Engineer: Which surface does this minibinder cover? The target is a PTS EIIB type-3 domain-containing protein from Enterococcus.

Target sequence: MKKELVLGNDQMKEKQIIVFGVTSMSTDSTLYTNLLVTKMNNFAKKQHLLVHVDMQSISKLEQFAKTADVILLSPELSSMKETIIKEYPTKIIEVIDMKDYGLLNAENILKKFLITKLEKK

Starting binder: MSKIEKRNRLFARFFRVFRKYAEKFGEDGETIEIFEKLFRKIERFEDAVEEEIERELDEHEREIQ

Backbone model:
């Protein structure tokens, strides 16, 4: 039997991924984040990955960051990465690549984290 | 309008144009590099370059037509 790498132990725990973006300034920014998150959840379901992806405004970082196993930042928030790492040193924090975000490459984003971050537990 | 709000509006427009352009003309390395350079200009936004950024976006939008 093949074990799923995200679930590779006796504890089946869904990983929570939150994508933070700039949503209050433009309907287009909210739309991009919603489309990306929808595609990420669809890919995870199709591949039987035990992850769930939500979106939130960066203005609500303090409210939602503690519930996340992975904090993903939209590319225009890249300058905040180091500050956020200092505030949440035990969380996985990454900036989504500009091309993956713009082109909605949800599979590529999840694969990068599966190989390097989520599999490290 | 503040610099932060102007910069965020440029990013929103940038991603809309980038996606439509790539859908029409493909995701080749030259296209990606062109838009990455424009993304970096927006990151470092100054009022003096706003008109240049908008002209580049206008040009790419016309090419989509």
């Amino acid at each position: 039997m093949k074990k799923e790498l995200v679930l590779g132990n006796d504890q089946m725990k869904e990983k929570q991924i939150i994508v933070f973006g700039v949503t209050s300034m433009s309907t287009d920014s909210t739309l991009y984040t919603n489309l990306l998150v929808t595609k990420m959840n669809n890919f995870a379901k199709k591949q039987h990955l035990l992850v769930h992806v939500d979106m939130q405004s960066i203005s609500k970082l303090e409210q939602f960051a503690k519930t996340a196993d992975v904090i993903l930042l939209s590319p225009e928030l890249s300058s905040m990465k180091e500050t956020i790492i200092k505030e949440y040193p035990t969380k996985i924090i990454e900036v989504i690549d500009m091309k993956d975000y713009g082109l909605l490459n949800a599979e590529n984003i999840l694969k990068k984290f599966l190989i390097t971050k989520l599999e490290k537990k | 309008m503040s610099k932060i709000e102007k910069r965020n509006r440029l990013f929103a427009r940038f991603f809309r144009v980038f996606r439509k352009y790539a859908e029409k003309f493909g995701e080749d390395g030259e296209t990606i590099e062109i838009f990455e350079k424009l993304f970096r200009k927006i990151e470092r936004f100054e009022d003096a370059v706003e008109e240049e950024i908008e002209r580049e976006l206008d040009e790419h939008e016309r090419e989509i037509q």

Analyst: It covers a largely nonpolar patch around the target's helical Met98, Lys99, Gly102 and Leu103, extending to Pro75 and Glu76 in a loop. The first two of the binder's three helices face it with Phe11, Phe14, Phe15, Phe18 and Phe39. All structures and effects here come from a model's predictions, and none is measured.

Engineer: What happens with N8F and A48S?

Analyst: The pair is predicted to improve binding and becomes the current lead. In the binder's first helix, Asn8 meets only the target's Val22, whereas the larger Phe8 also reaches Glu76 and Leu77. Binder Arg19 gains a hydrogen bond to the target's Gly102 backbone, while binder Arg16 loses its salt bridge to target Asp28. Position 48, in the third helix, makes no lasting contact, but neither change is isolated.

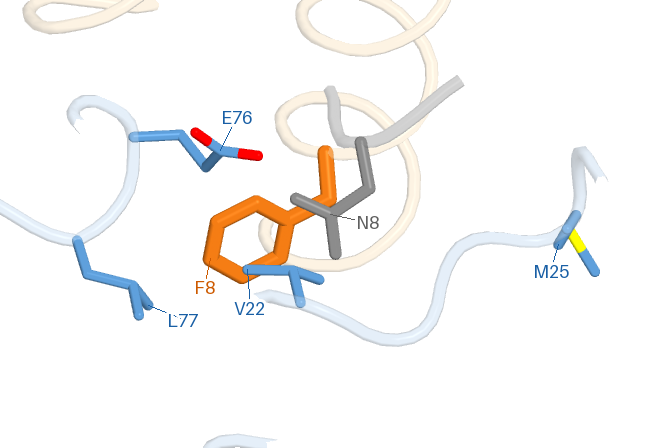
N8F beside target Val22, Met25, Glu76 and Leu77, with the old side chain gray, the new one orange and target residues blue. Only one of the repeated predictions is pictured each time, with dashes for its possible hydrogen bonds; only those that persist from model to model count as bonds in the text.

Engineer: How about F8L, F11L, R19I and E43D?

Analyst: Predicted binding is far weaker, and the lead stays. The model cannot place this variant reliably. Smaller side chains may cover the target's Glu76 less well, Ile19 cannot reproduce arginine's hydrogen bond, and Asp43 may fall short of target Ser78. Any of these could contribute.

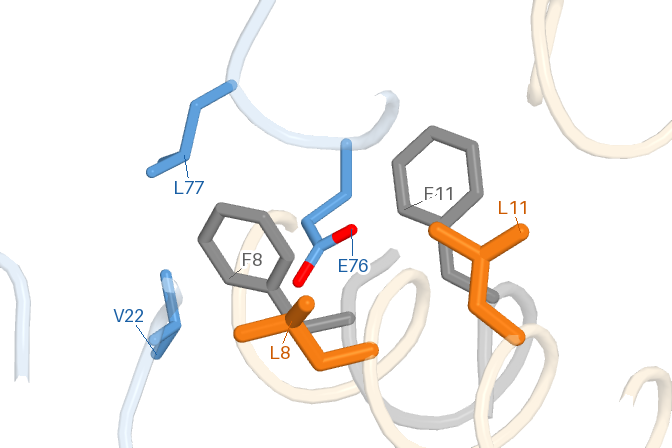
F8L and F11L with target Val22, Glu76 and Leu77.

Engineer: And M1P with F11M?

Analyst: Predicted binding is about the same, so neither is kept. Binder Met11 lies against the target's Glu76 as the ring does, suggesting that a flexible nonpolar side chain can serve here. Position 1 has no stable contact either way.

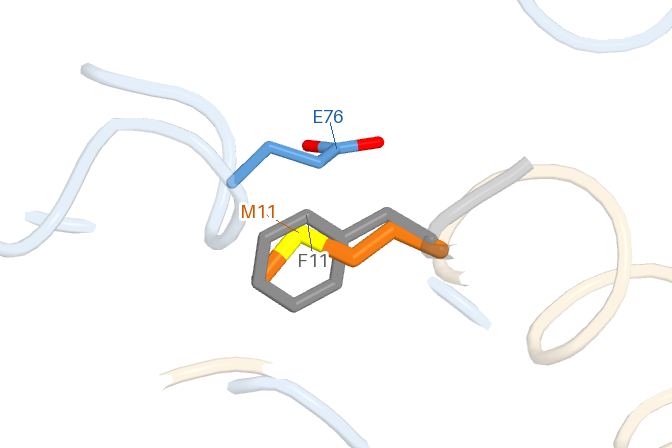
F11M next to target Glu76.

Engineer: What do M1L and F35K do?

Analyst: They are predicted to destabilize the complex greatly and are dropped. The variant has no dependable placement. In the lead, Phe35 of the second helix only grazes the target's Met98, so a charge there may instead disturb the binder's own core, though M1L is not ruled out.

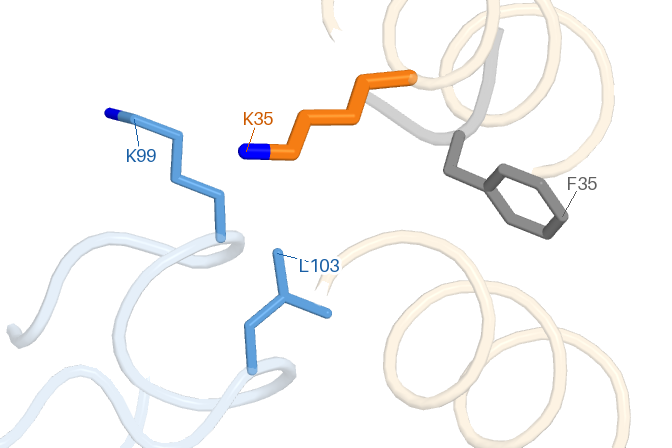
F35K overlaid on the lead's pose, with target Lys99 and Leu103.

Engineer: What about A22I and E36Y?

Analyst: This variant is predicted to bind more tightly and becomes the current lead. Binder Ala22 scarcely reaches the target's Leu103, while the bulkier isoleucine rests against it. In the second helix, Glu36 puts a negative charge near target Asp97. Tyr36 replaces that likely repulsion with a hydrogen bond and lies along target Asp97, Met98 and Lys99. The binder's loop residue Glu27 also trades contact with target Leu103 for a salt bridge to Lys99. Both changes make chemical sense, and their shares are unknown.

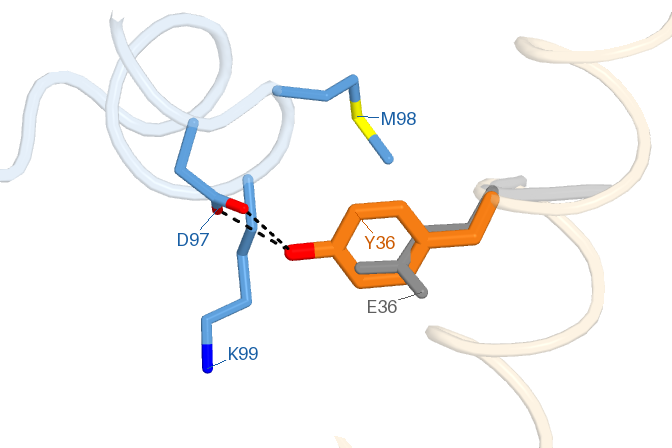
E36Y with target Asp97, Met98 and Lys99.

Engineer: How do R7M and F18I fare?

Analyst: The variant is much less likely to bind, by the model, and is set aside. Binder Phe18 spans the target's Met98, Lys99, Gly102 and Leu103, but Ile18 retains only Met98, and binder Arg19 loses its hold on Gly102. Position 7 gives up just a faint contact with target Ser79, so the missing ring is the likelier cause.

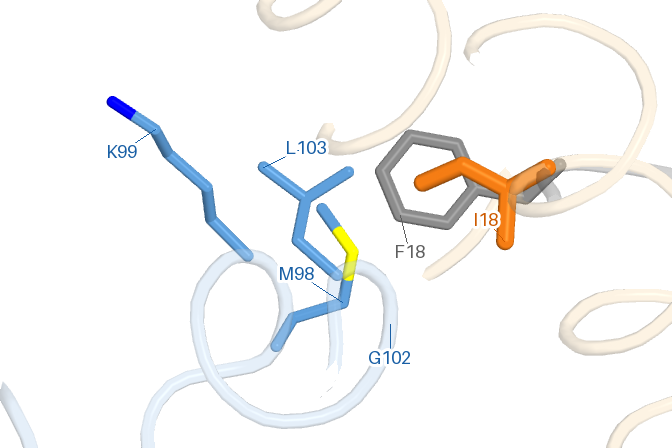
F18I with target Met98, Lys99, Gly102 and Leu103.

Engineer: What comes of F8N with I34E?

Analyst: Predicted binding is essentially unchanged, and the lead stands. Binder Asn8 keeps the target's Val22 but gives up Met25, Glu76 and Leu77, while position 34 stays off the interface. The ring's extra contacts therefore seem dispensable in this background, which cautions against crediting N8F alone for the earlier gain.

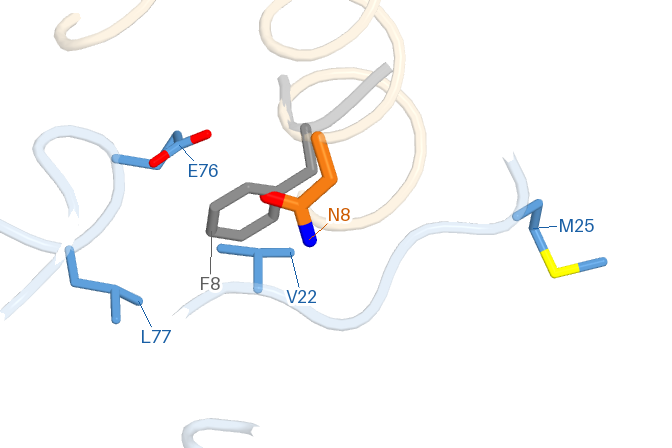
F8N with target Val22, Met25, Glu76 and Leu77.

Engineer: And F25H with E50H?

Analyst: The variant is about as likely to bind as the lead, by the model, and is not adopted. Neither position, in the first and third helices respectively, holds a contact with the target before or after, which fits the outcome.

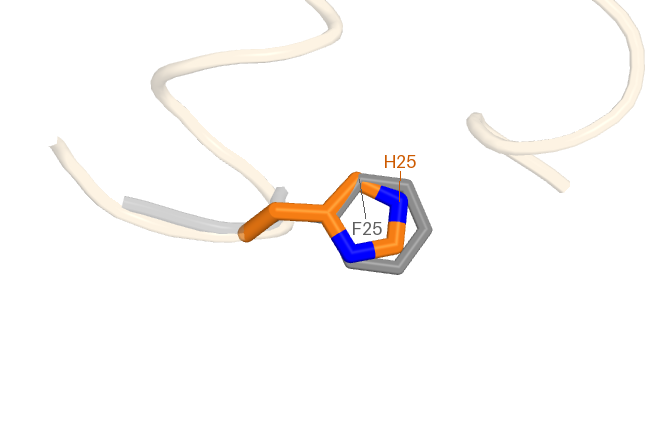
F25H, with no target residue near enough to be drawn.

Engineer: What does F18I do alongside I32W?

Analyst: The pair is predicted to impair binding severely and is discarded. In the second helix, Trp32 reaches the target's Met98 and Leu103 as well as the Lys99 that Ile32 meets. But binder Ile18 merely brushes target Met98 and Gly102, and binder Tyr36 loses its packing against Asp97. Both variants containing F18I fare badly, suggesting that nearby bulk cannot replace a flat ring at position 18.

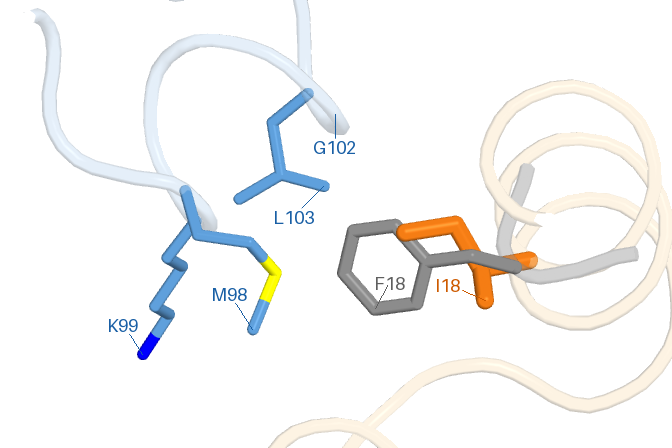
F18I among target Met98, Lys99, Gly102 and Leu103.

Engineer: How about E5F, F11V, F14L and F35I?

Analyst: Predicted binding is much weaker, so none is kept, and the model settles on no trustworthy arrangement. In the lead, Phe11 meets the target's Glu76 and Phe14 its Met98, while Glu5 and Phe35 only skim its Met25 and Met98 respectively. Shrinking several rings at once may loosen both the interface and the binder's core.

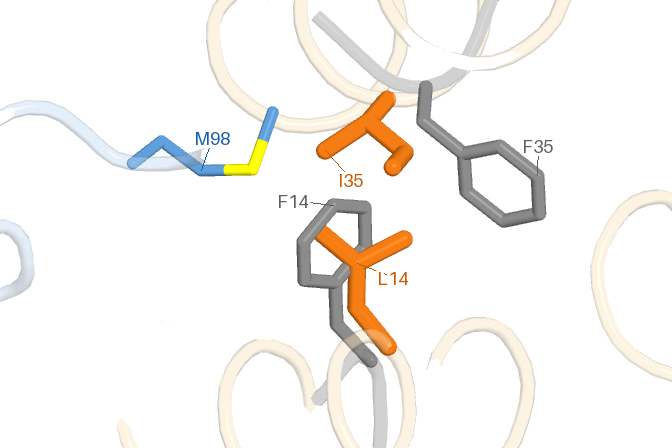
F35I and F14L overlaid on the lead's pose, with target Met98.

Engineer: What happens with R7T, R16E, F18H and E43W?

Analyst: These are predicted to destabilize the complex greatly, and the lead is retained. With no reliable placement, the old contacts are the only guide. Binder Arg16 pairs with the target's Asp28, which glutamate would tend to repel. His18 is smaller and more polar than phenylalanine, and Trp43 puts bulk where glutamate hydrogen bonds to target Ser78. Binder Arg7 has only a glancing contact to lose.

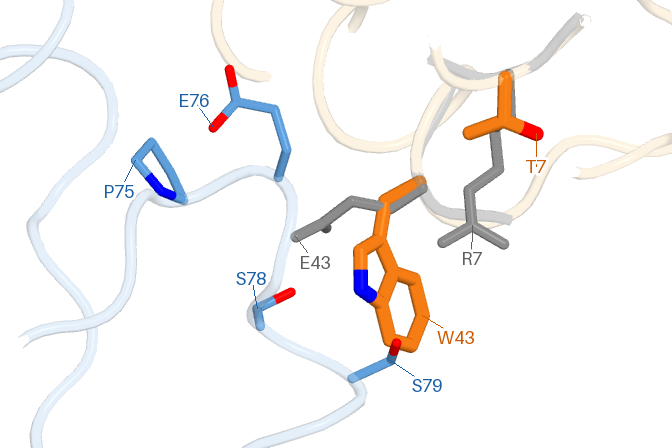
E43W and R7T overlaid on the lead's pose, with target Pro75, Glu76, Ser78 and Ser79.

Engineer: And F8N, I22V, K41M and E43L?

Analyst: Predicted binding stays about level, so the lead is unchanged. Binder Val22 still reaches the target's Leu103, and binder Leu43 exchanges the hydrogen bond to target Ser78 for packing against Glu76. Binder Asn8 hardly meets the target's Val22, binder Phe15 leaves target Pro75, and position 41 remains out of contact. The effects may be small or may cancel.

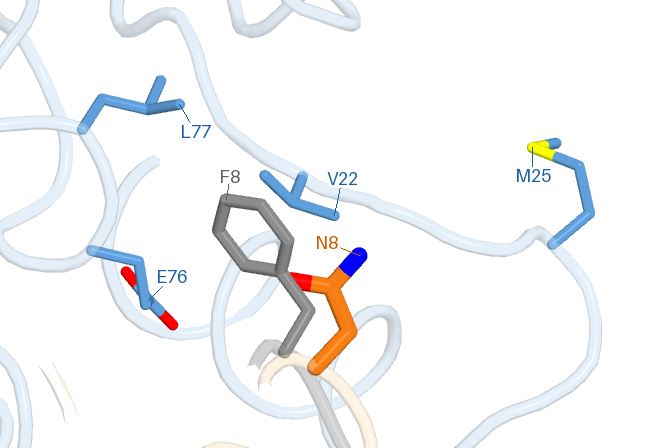
F8N near target Val22, Met25, Glu76 and Leu77.

Engineer: What about F8N, E43L, R44Y and H60F?

Analyst: Predicted binding is stronger, and this becomes the current lead. Again binder Asn8 just grazes the target's Val22, Leu43 rests on the target's Glu76, and Phe15 loses its Pro75 contact. Positions 44 and 60, in the second and third helices, have no persistent target contact before or after. The previous variant shares F8N and E43L without a gain, so the contacts do not explain this result.

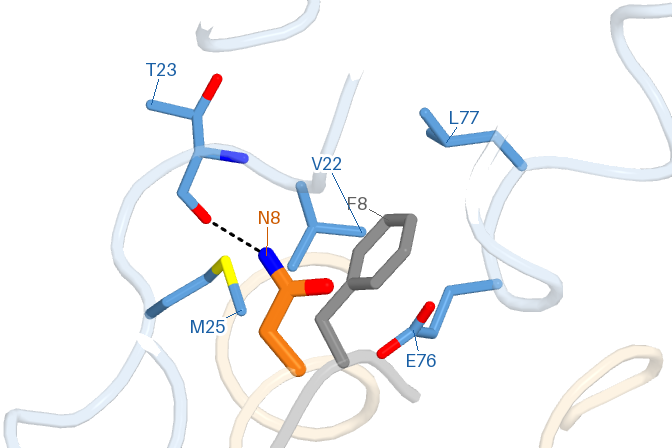
F8N with target Val22, Thr23, Met25, Glu76 and Leu77.

Engineer: How do N8M and Y36R fare?

Analyst: The variant is predicted to bind far more weakly and is dropped. Binder Met8 lies against the target's Val22, and binder Arg36 forms a salt bridge with target Asp97 while still touching Met98. However, the binder shifts: its Phe15 loses target Glu76 and gains Tyr32, and its Arg19 releases target Gly102. A complementary charge may not replace tyrosine's shape, although N8M could also contribute.

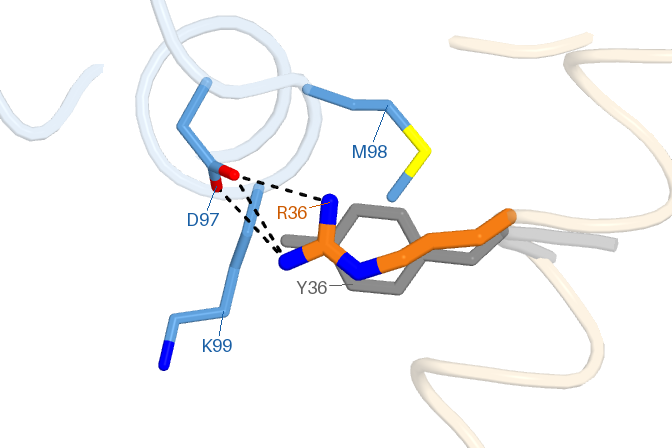
Y36R with target Asp97, Met98 and Lys99.

Engineer: What do F18T, R19F, F39G and L43Q do?

Analyst: They make binding much less likely, by the model, and none carries forward. The placement is too uncertain to read new contacts. The variant lacks the Phe18 ring, the Arg19 group that bonds to target Gly102, and the Phe39 side chain covering target Pro75, Glu76 and Met98. Glycine also tends to weaken helices, and Gln43 makes a nonpolar contact position polar.

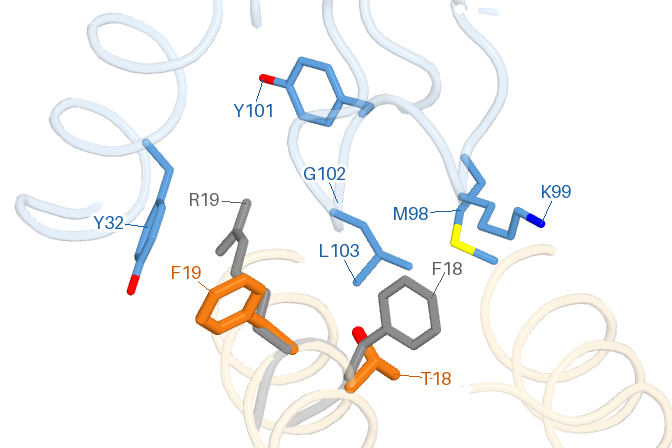
R19F and F18T overlaid on the lead's pose, with target Tyr32, Met98, Lys99, Tyr101, Gly102 and Leu103.

Engineer: And I32M with E59R?

Analyst: Predicted binding is much the same, and the lead stays. Binder Met32 lies along the target's Lys99 as isoleucine does, presumably because either suits the nonpolar stem of lysine. Position 59, in the third helix, remains off the interface.

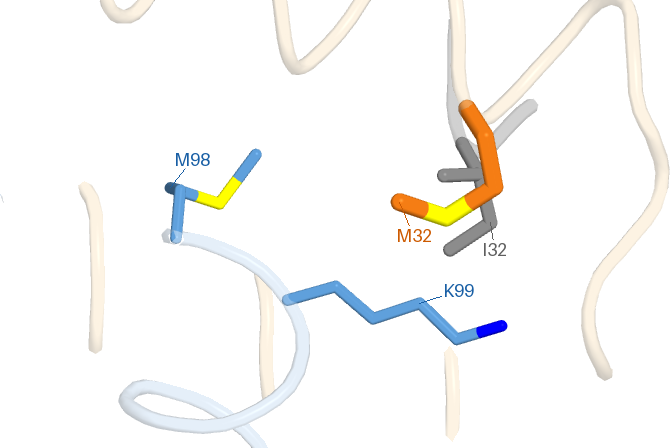
I32M with target Met98 and Lys99.

Engineer: What comes of F11D, F18L, I32V and F39I?

Analyst: They are predicted to impair binding severely and are not kept. No credible placement emerges. Binder Asp11 would bring a negative charge toward the target's Glu76, and the smaller side chains at 18, 32 and 39 probably cover less of the target around Met98 and Lys99. The causes cannot be separated.

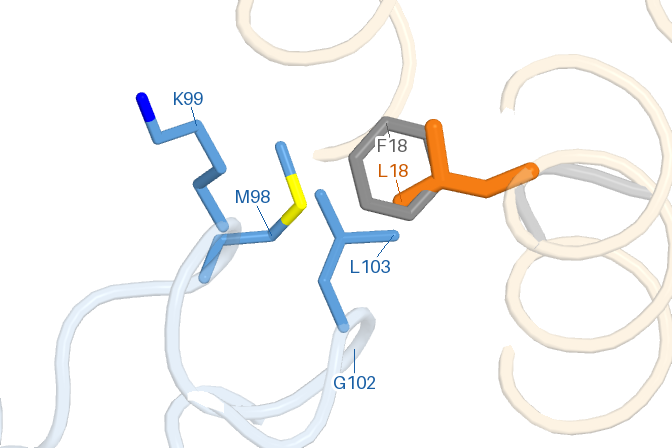
F18L overlaid on the lead's pose, with target Met98, Lys99, Gly102 and Leu103.

Engineer: Which design is best overall?

Analyst: It is the lead produced by F8N, E43L, R44Y and H60F, which is predicted to bind far more tightly than the start, with a confidently modelled interface. Its net changes are A22I, E36Y, E43L, R44Y, A48S and H60F, with position 8 back to asparagine.

Final binder: MSKIEKRNRLFARFFRVFRKYIEKFGEDGETIEIFYKLFRKILYFEDSVEEEIERELDEFEREIQ

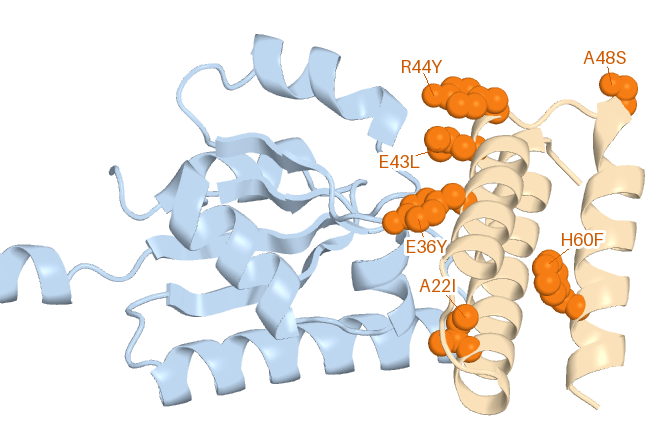
The whole final complex, with the target pale blue, the binder pale orange and side chains that differ from the start as orange spheres.

Engineer: So what does this target want from a binder?

Analyst: The predictions favor an aromatic face around the target's Met98, built from binder Phe14, Phe15, Phe18 and Phe39. The case is strongest for Phe18, since every variant replacing it does far worse, though always with other changes. Phe15 is never varied, so its role rests on contacts alone.

Around that face, they favor binder Arg19 bonding to the target's Gly102 backbone, Tyr36 bonding to its Asp97, and Glu27 pairing with its Lys99. Nonpolar side chains suit the rim, with some latitude: isoleucine or valine at binder position 22, isoleucine or methionine at 32, and phenylalanine or methionine at 11. Position 43 accepts leucine or glutamate, and position 8 need not be large.

The predictions argue against shrinking the central rings or replacing binder Phe35, despite its slight contact. They also suggest avoiding acidic side chains facing the target's Asp28, Glu76 or Asp97, and keeping the neutral ring at binder position 36 even where arginine offers a salt bridge.